An arginine standing just beyond a patch of helical leucines and a tyrosine marked the binding site on the target, a DUF3135 domain-containing protein from Pseudoalteromonas. None of the binders was made or assayed, and all structures and binding effects were predicted.

Target sequence: MLVADYIETALNVAKKFELLRNPLLQELYLRRTHHEIMNKMCDPLIHNAIRKQCLEQLYKPLLALKRFYKVHNNTAQFLILEREARILSHEFNPF

Starting minibinder, 88 residues: SPDYPKMNFEELDAALTELMRKQRALMKLVGAFDREALGRIVNYAENLQAKLRADPSSPELLQEAQDFLPGAFAYLAMVAEDWRRANQ

Computed backbone of the complex, before any changes:
Amino acid sequence: MLVADYIETALNVAKKFELLRNPLLQELYLRRTHHEIMNKMCDPLIHNAIRKQCLEQLYKPLLALKRFYKVHNNTAQFLILEREARILSHEFNPF
Amino acid sequence: SPDYPKMNFEELDAALTELMRKQRALMKLVGAFDREALGRIVNYAENLQAKLRADPSSPELLQEAQDFLPGAFAYLAMVAEDWRRANQ
């Protein structure tokens, strides 16, 4: 599936920066992956099948962000992103 | 980095300058999410360049710049490509 393949590839890139100990680039790649999935889920012009995949796969970048922010002592930032995802997935539910 | 030619101080310094130039130009074109991300990259690059200029022989700083630049340029290319698609 196209969405799951995108997420796997993007999370593997972010993992590279974890191994290189570059938390800035790790965070930016994780945040962009999450942002792209959220944008597609919330876009009514995107094919509904893709929007459903985005909703189903959204937990993957969120879990990666949760682990990242826990390690870097910024749980507050994760809670903002998680709350946003919960609100928007309810408001823009494609099911 | 195995995916990027090893660079000396002069090459790393020039690459950091070029990165910041390209990112500042792109920041004028993109929306708030990308602008915030690019701003963080520029701030990091500025600080790294200043440190490296103050200690050009530092193996740690040379390696940090070497490891940072390929991912930073790749991020910029990704943002630029997304902007190009949205504006064609």

From the binder's second helix, Phe33 lay against target Arg31, Arg32 and His35, while Arg40, Ile41 and Tyr44 together covered target Leu24 and Leu28. From its third helix, Phe68 met target Leu25, and Tyr75 and Met78 rested on target Tyr29 and Arg32. Salt bridges joined binder Arg40 to target Glu27, and binder Asp34 and Asp82 to target Arg32. Each mutant was made from, and compared with, the best binder so far, termed the working design.

## Mutant 1

Ile41 to Phe with Gly71 to Lys was predicted to be strongly deleterious. No reliable complex was obtained. Ile41 had contacted target Leu28, and the Gly71 backbone had hydrogen-bonded to target Tyr29. Such a close approach may leave little room for lysine, although the bulkier phenylalanine could also have been responsible.

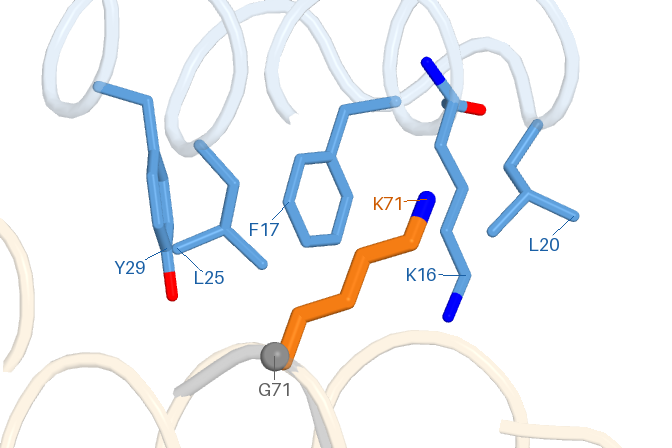
Gly71 to Lys, overlaid on the earlier pose, with the old residue gray, the new one orange, and target Lys16, Phe17, Leu20, Leu25 and Tyr29 blue. Dashes in these pictures mark polar contacts in a single prediction; the description keeps to bonds found in a majority of the models.

## Mutant 2

Arg40 to Trp and Ile41 to Met were expected to reduce affinity. Tryptophan lay against target Leu24 and Glu27 but could not retain the salt bridge. Met41 reached target Leu25 as well as Leu28, and binder Val79 met target Arg32, yet the added packing apparently did not repay the lost charge pair.

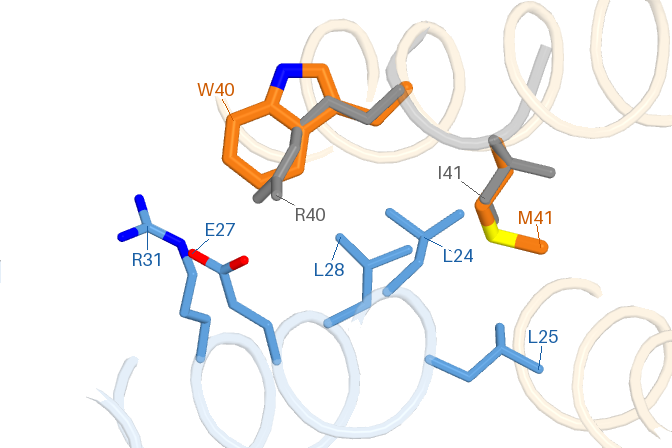
Arg40 to Trp and Ile41 to Met, with target Leu24, Leu25, Glu27 and Leu28.

## Mutant 3

The mutant carrying Ile41 to Trp and Phe68 to Leu was far inferior by the score. Its placement on the target was uncertain. The original residues had covered target Leu28 and Leu25, respectively, and enlarging one while shrinking the other probably spoiled that fit.

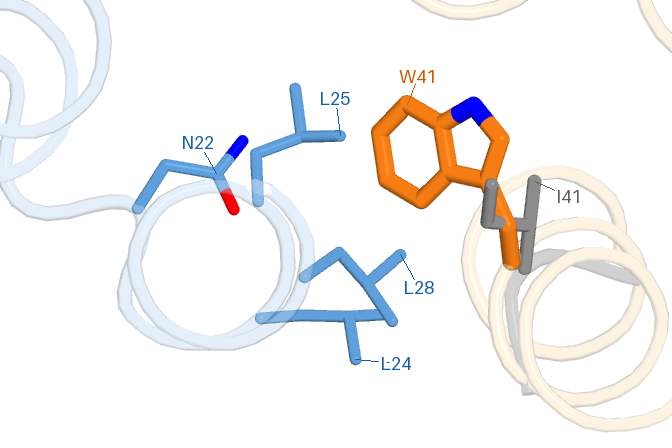
Ile41 to Trp beside target Asn22, Leu24, Leu25 and Leu28.

## Mutant 4

With Phe33 to His and Tyr44 to Pro, the binder was predicted to bind much more weakly. No dependable pose emerged. Proline removed the ring that had covered target Leu24 and, lacking an amide hydrogen, may have disrupted the second helix. Histidine also offered a smaller, more polar ring to target Arg31, Arg32 and His35.

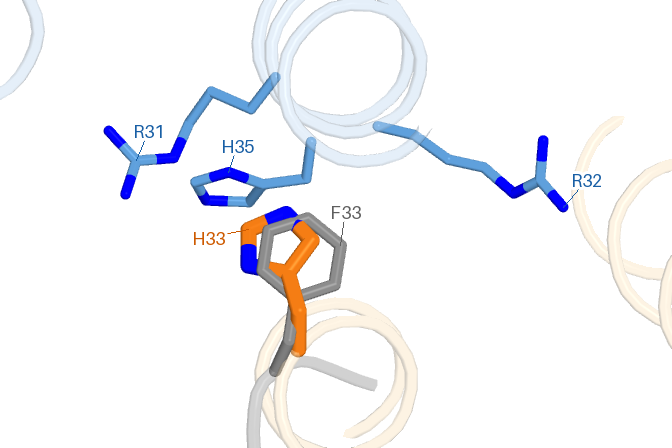
Phe33 to His near target Arg31, Arg32 and His35.

## Mutant 5

Asp3 to Glu with Asp67 to Thr was predicted to be neutral and was not retained. Glu3, in a binder loop, came to graze target Lys16, while Thr67 gave up a marginal contact with target Leu20. Both differences were peripheral, consistent with the outcome.

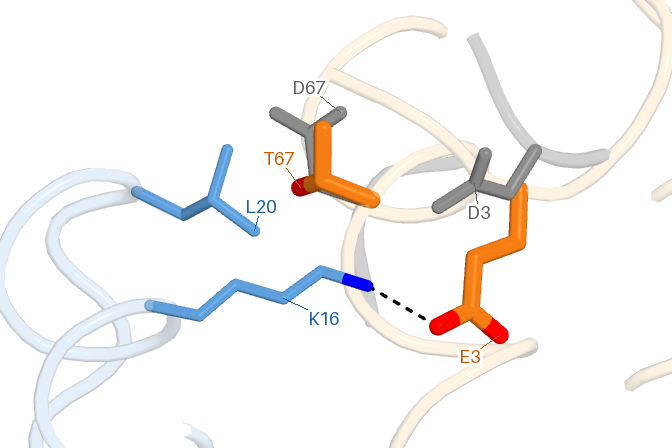
Asp3 to Glu and Asp67 to Thr, with target Lys16 and Leu20.

## Mutant 6

A large reduction in affinity was expected from Phe33 to Leu and Arg40 to Met. The complex could not be modelled with confidence. The new side chains supplied neither an aromatic face for target His35 nor a positive charge for target Glu27, and either loss could have mattered.

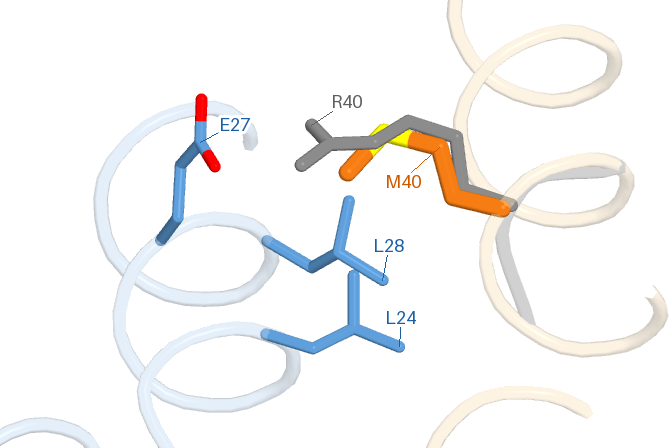
Arg40 to Met, overlaid on the earlier pose, with target Leu24, Glu27 and Leu28.

## Mutant 7

Glu36 to Trp with Tyr44 to Leu was predicted to be highly deleterious. Position 36, previously without a stable contact, now met target Leu28 and Arg31, and Leu44 still touched target Leu24. However, binder Phe68 lost its contact with target Leu25, suggesting that the new packing came at the expense of the fit elsewhere.

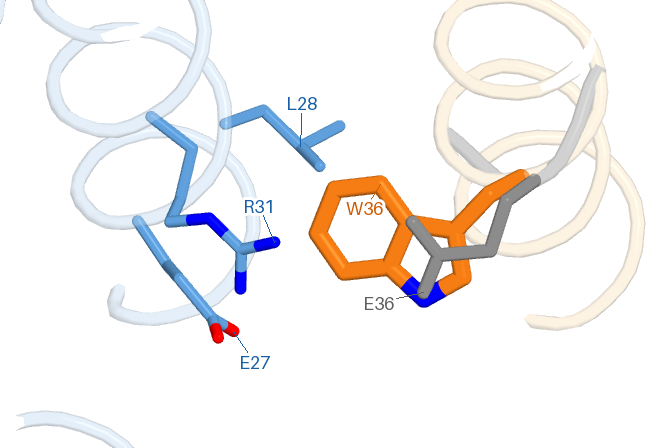
Glu36 to Trp beside target Glu27, Leu28 and Arg31.

## Mutant 8

Phe33 to Glu and Arg40 to Pro gave a mutant that was much inferior by the score. It adopted no credible bound arrangement. Proline removed the partner of target Glu27 and probably distorted the helix, while glutamate replaced the ring that had rested on target Arg31, Arg32 and His35.

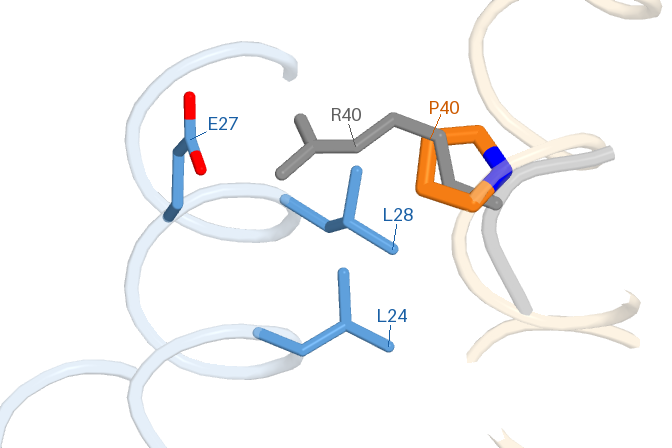
Arg40 to Pro, overlaid on the earlier pose, with target Leu24, Glu27 and Leu28.

## Mutant 9

Phe33 to Arg with Asp67 to Asn was predicted to be beneficial, and this mutant became the working design. Arg33 kept the contact with target His35, left Arg31 and Arg32, and formed a salt bridge with target Glu84. Uncharged Asn67 settled against target Leu20, which aspartate had only brushed, and binder Tyr44 gained a hydrogen bond to target Asn22. Together these gains apparently outweighed losing the bridge from binder Asp34 to target Arg32 and the contact of binder Arg40 with target Leu28.

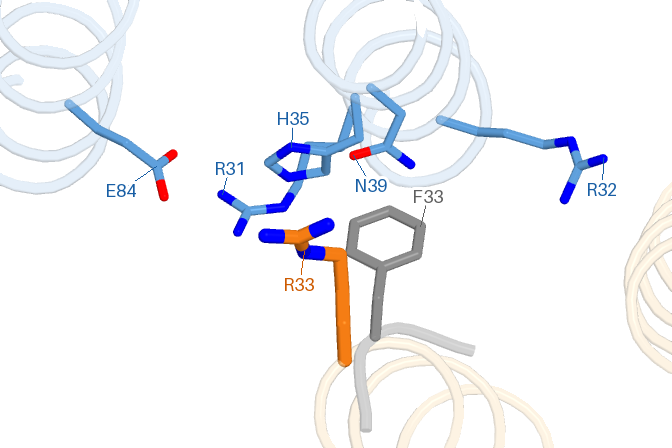
Phe33 to Arg among target Arg31, Arg32, His35, Asn39 and Glu84.

## Mutant 10

Arg33 to Gln and Met78 to Phe were expected to reduce affinity sharply. Glutamine held neither target His35 nor Glu84, whereas Phe78 lay on target Tyr29 and Arg32 as methionine had. The contacts pointed to position 33, although a cost from the rigid ring at 78 was not excluded.

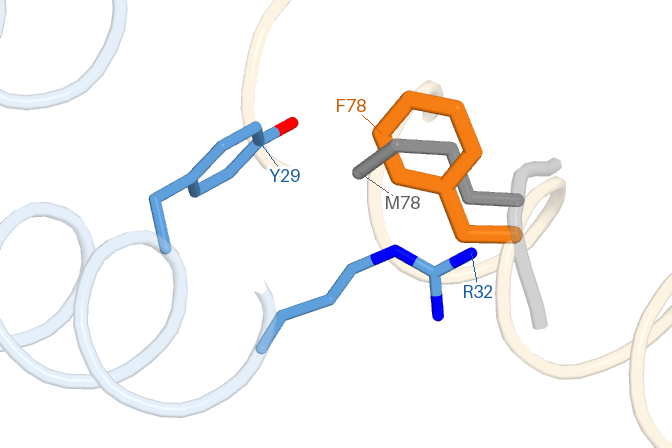
Met78 to Phe against target Tyr29 and Arg32.

## Mutant 11

After Asn67 to Phe and Phe68 to Val, the binder was predicted to bind far more weakly. Phe67 still met target Leu20, but the short Val68 scarcely reached target Leu25, and binder Tyr44 lost its hydrogen bond to target Asn22. Gains elsewhere, including the restored bridge from binder Asp34 to target Arg32, evidently did not compensate.

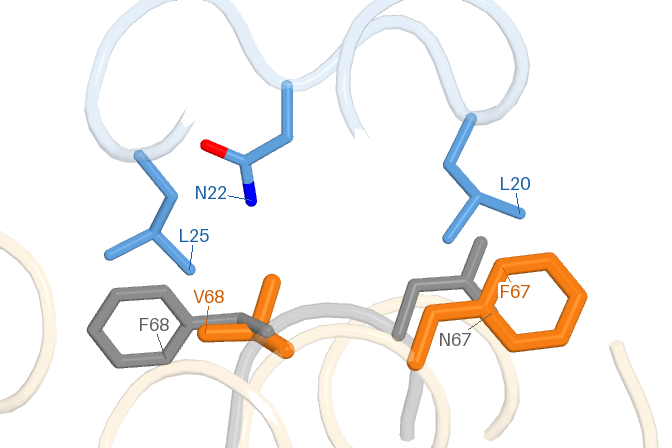
Asn67 to Phe and Phe68 to Val, with target Leu20, Asn22 and Leu25.

## Mutant 12

Tyr75 to Met with Val79 to Leu was predicted to be strongly deleterious. Met75 kept target Leu28 and Tyr29 but lost the packing against Arg32 and the backbone hydrogen bond to Tyr29. Leu79, like valine, only skimmed target Arg32, and the bond from binder Tyr44 to target Asn22 disappeared. A broad ring at 75 may span this surface better than a flexible chain.

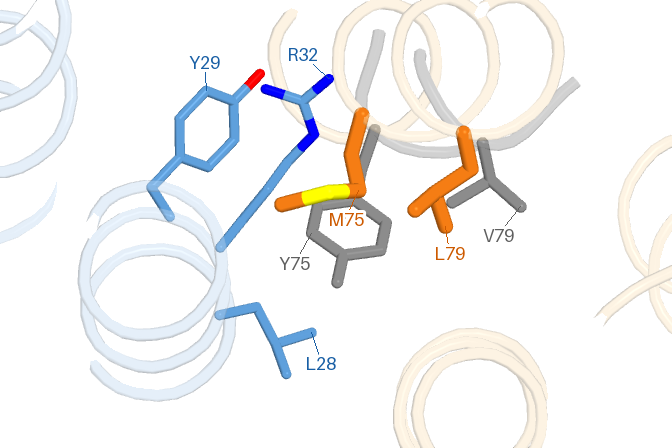
Tyr75 to Met and Val79 to Leu, with target Leu28, Tyr29 and Arg32.

## Mutant 13

Arg40 to Ala and Ala74 to Gly were expected to reduce affinity. Alanine lost the salt bridge to target Glu27 and most of the contact with Leu24, the likelier cause. Position 74 remained at the fringe of target Tyr29.

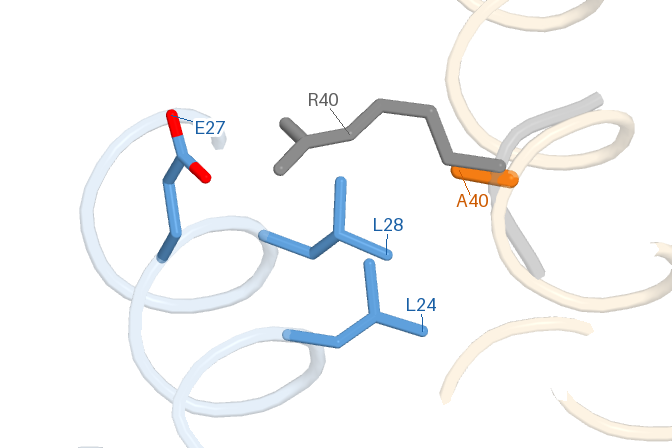
Arg40 to Ala near target Leu24, Glu27 and Leu28.

## Mutant 14

The combination of Arg33 to Lys and Asn67 to Glu was far inferior by the score. Despite its charge, lysine made no bridge to target Glu84 and hardly met His35, suggesting that arginine's reach and flat guanidinium group mattered. Glu67 kept the contact with target Leu20 but put a charge beside it, another possible cost.

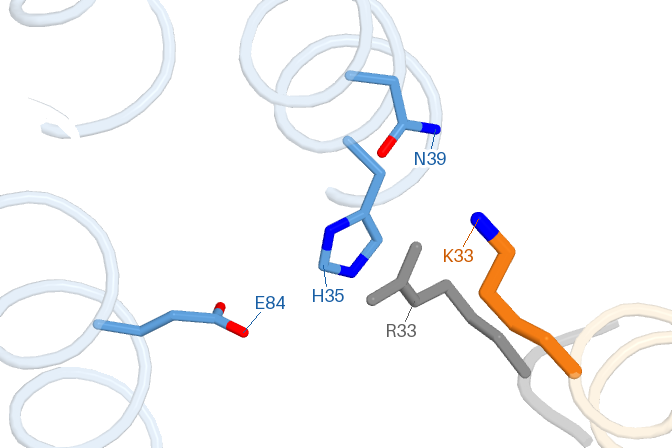
Arg33 to Lys with target His35, Asn39 and Glu84.

## Mutant 15

Much weaker binding was predicted for Ala37 to Ile with Val79 to Asp. No trustworthy pose was found. Ala37 and Val79 had only lightly touched target Leu28 and Arg32, respectively, so lost contacts explained little. Crowding by isoleucine, or repulsion between Asp79 and binder Asp82, was possible.

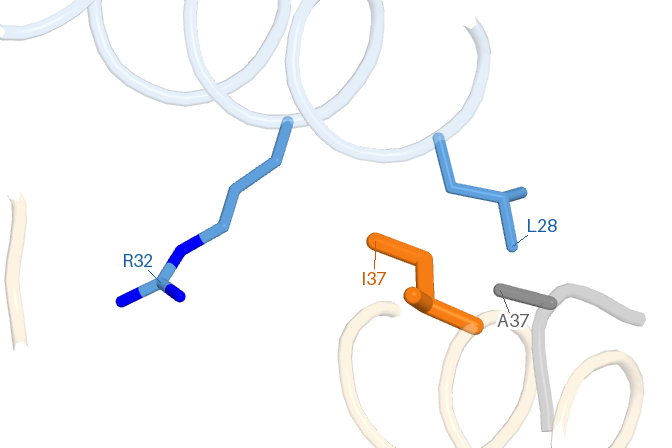
Ala37 to Ile near target Leu28 and Arg32.

## Mutant 16

Ala32 to Pro and Ile41 to Leu were expected to enhance affinity, and both entered the working design. Whereas isoleucine had met only target Leu28, Leu41 nestled among Leu24, Leu25 and Leu28. Moving the branch point outward plausibly fitted this hydrophobic patch better without adding bulk. Binder Pro32 made no stable contact, but an effect on backbone shape could not be ruled out.

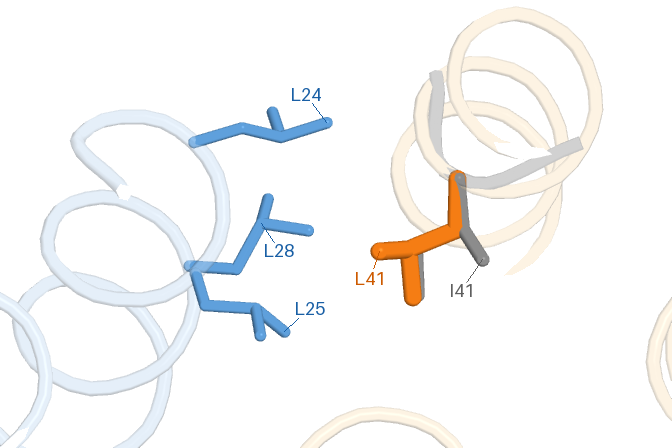
Ile41 to Leu among target Leu24, Leu25 and Leu28.

## Mutant 17

Ala74 to Gly with Tyr75 to Phe was predicted to be neutral, leaving the working design unchanged. Phe75 preserved the packing against target Leu28, Tyr29 and Arg32 and the backbone hydrogen bond, so the hydroxyl appeared dispensable. Gly74 stayed marginal, and binder Asp34 regained its bridge to target Arg32 with no net benefit.

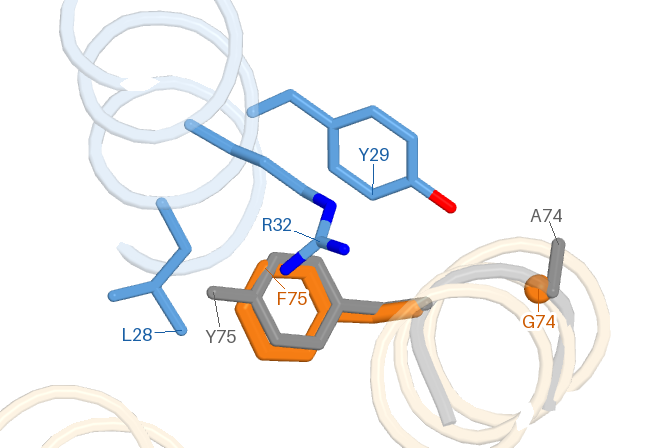
Ala74 to Gly and Tyr75 to Phe, with target Leu28, Tyr29 and Arg32.

## Mutant 18

With Tyr75 to Phe and Met78 to Ala, the binder was predicted to bind more weakly. Phe75 again kept its contacts, but Ala78 lost target Tyr29 and only grazed Arg32, without the backbone hydrogen bond that Met78 had made there. Because Phe75 had been tolerated in the preceding mutant, shortening Met78 was the probable cause.

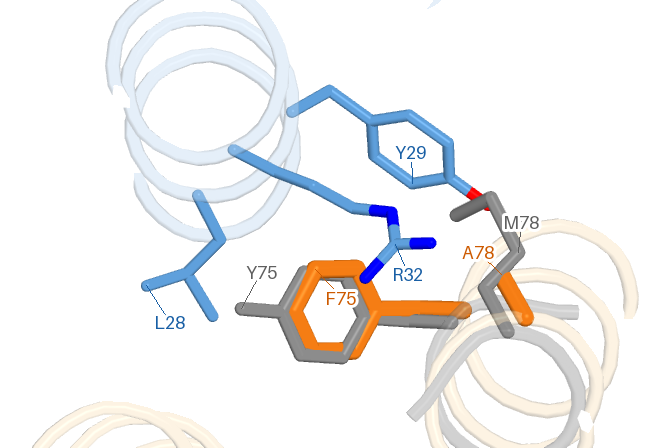
Tyr75 to Phe and Met78 to Ala, with target Leu28, Tyr29 and Arg32.

## Final design

Mutant 16 was the best overall and far superior to the start by the score. It carried Ala32 to Pro, Phe33 to Arg, Ile41 to Leu and Asp67 to Asn, and its interface was predicted with confidence.

Final sequence: SPDYPKMNFEELDAALTELMRKQRALMKLVGPRDREALGRLVNYAENLQAKLRADPSSPELLQEAQNFLPGAFAYLAMVAEDWRRANQ

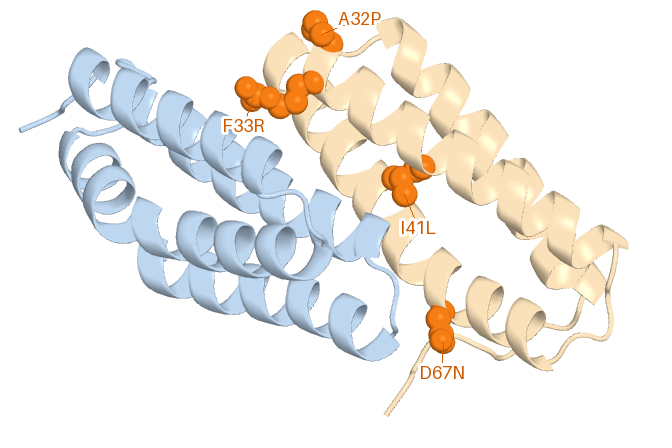
The final complex, with the target pale blue, the binder pale orange, and side chains that differ from the start as orange spheres.

Because mutations came in pairs, preferences at single positions remained inferences. The predictions favored covering target Leu24, Leu25 and Leu28 with leucine at binder position 41, tyrosine at 44 and phenylalanine at 68. Around target Tyr29 and Arg32, they favored glycine at 71, an aromatic ring at 75 and methionine at 78. Binder Asp82 also paired with Arg32 but was never varied.

At the rim, they favored asparagine at 67 beside target Leu20, arginine at 40 for target Glu27, and arginine at 33 against target His35, although its bridge to Glu84 was absent from the final model. They disfavored designs with aromatic bulk at 41, proline at 40 or 44, lysine at 71, glutamine or lysine at 33, or shortened side chains at 40, 68 and 78.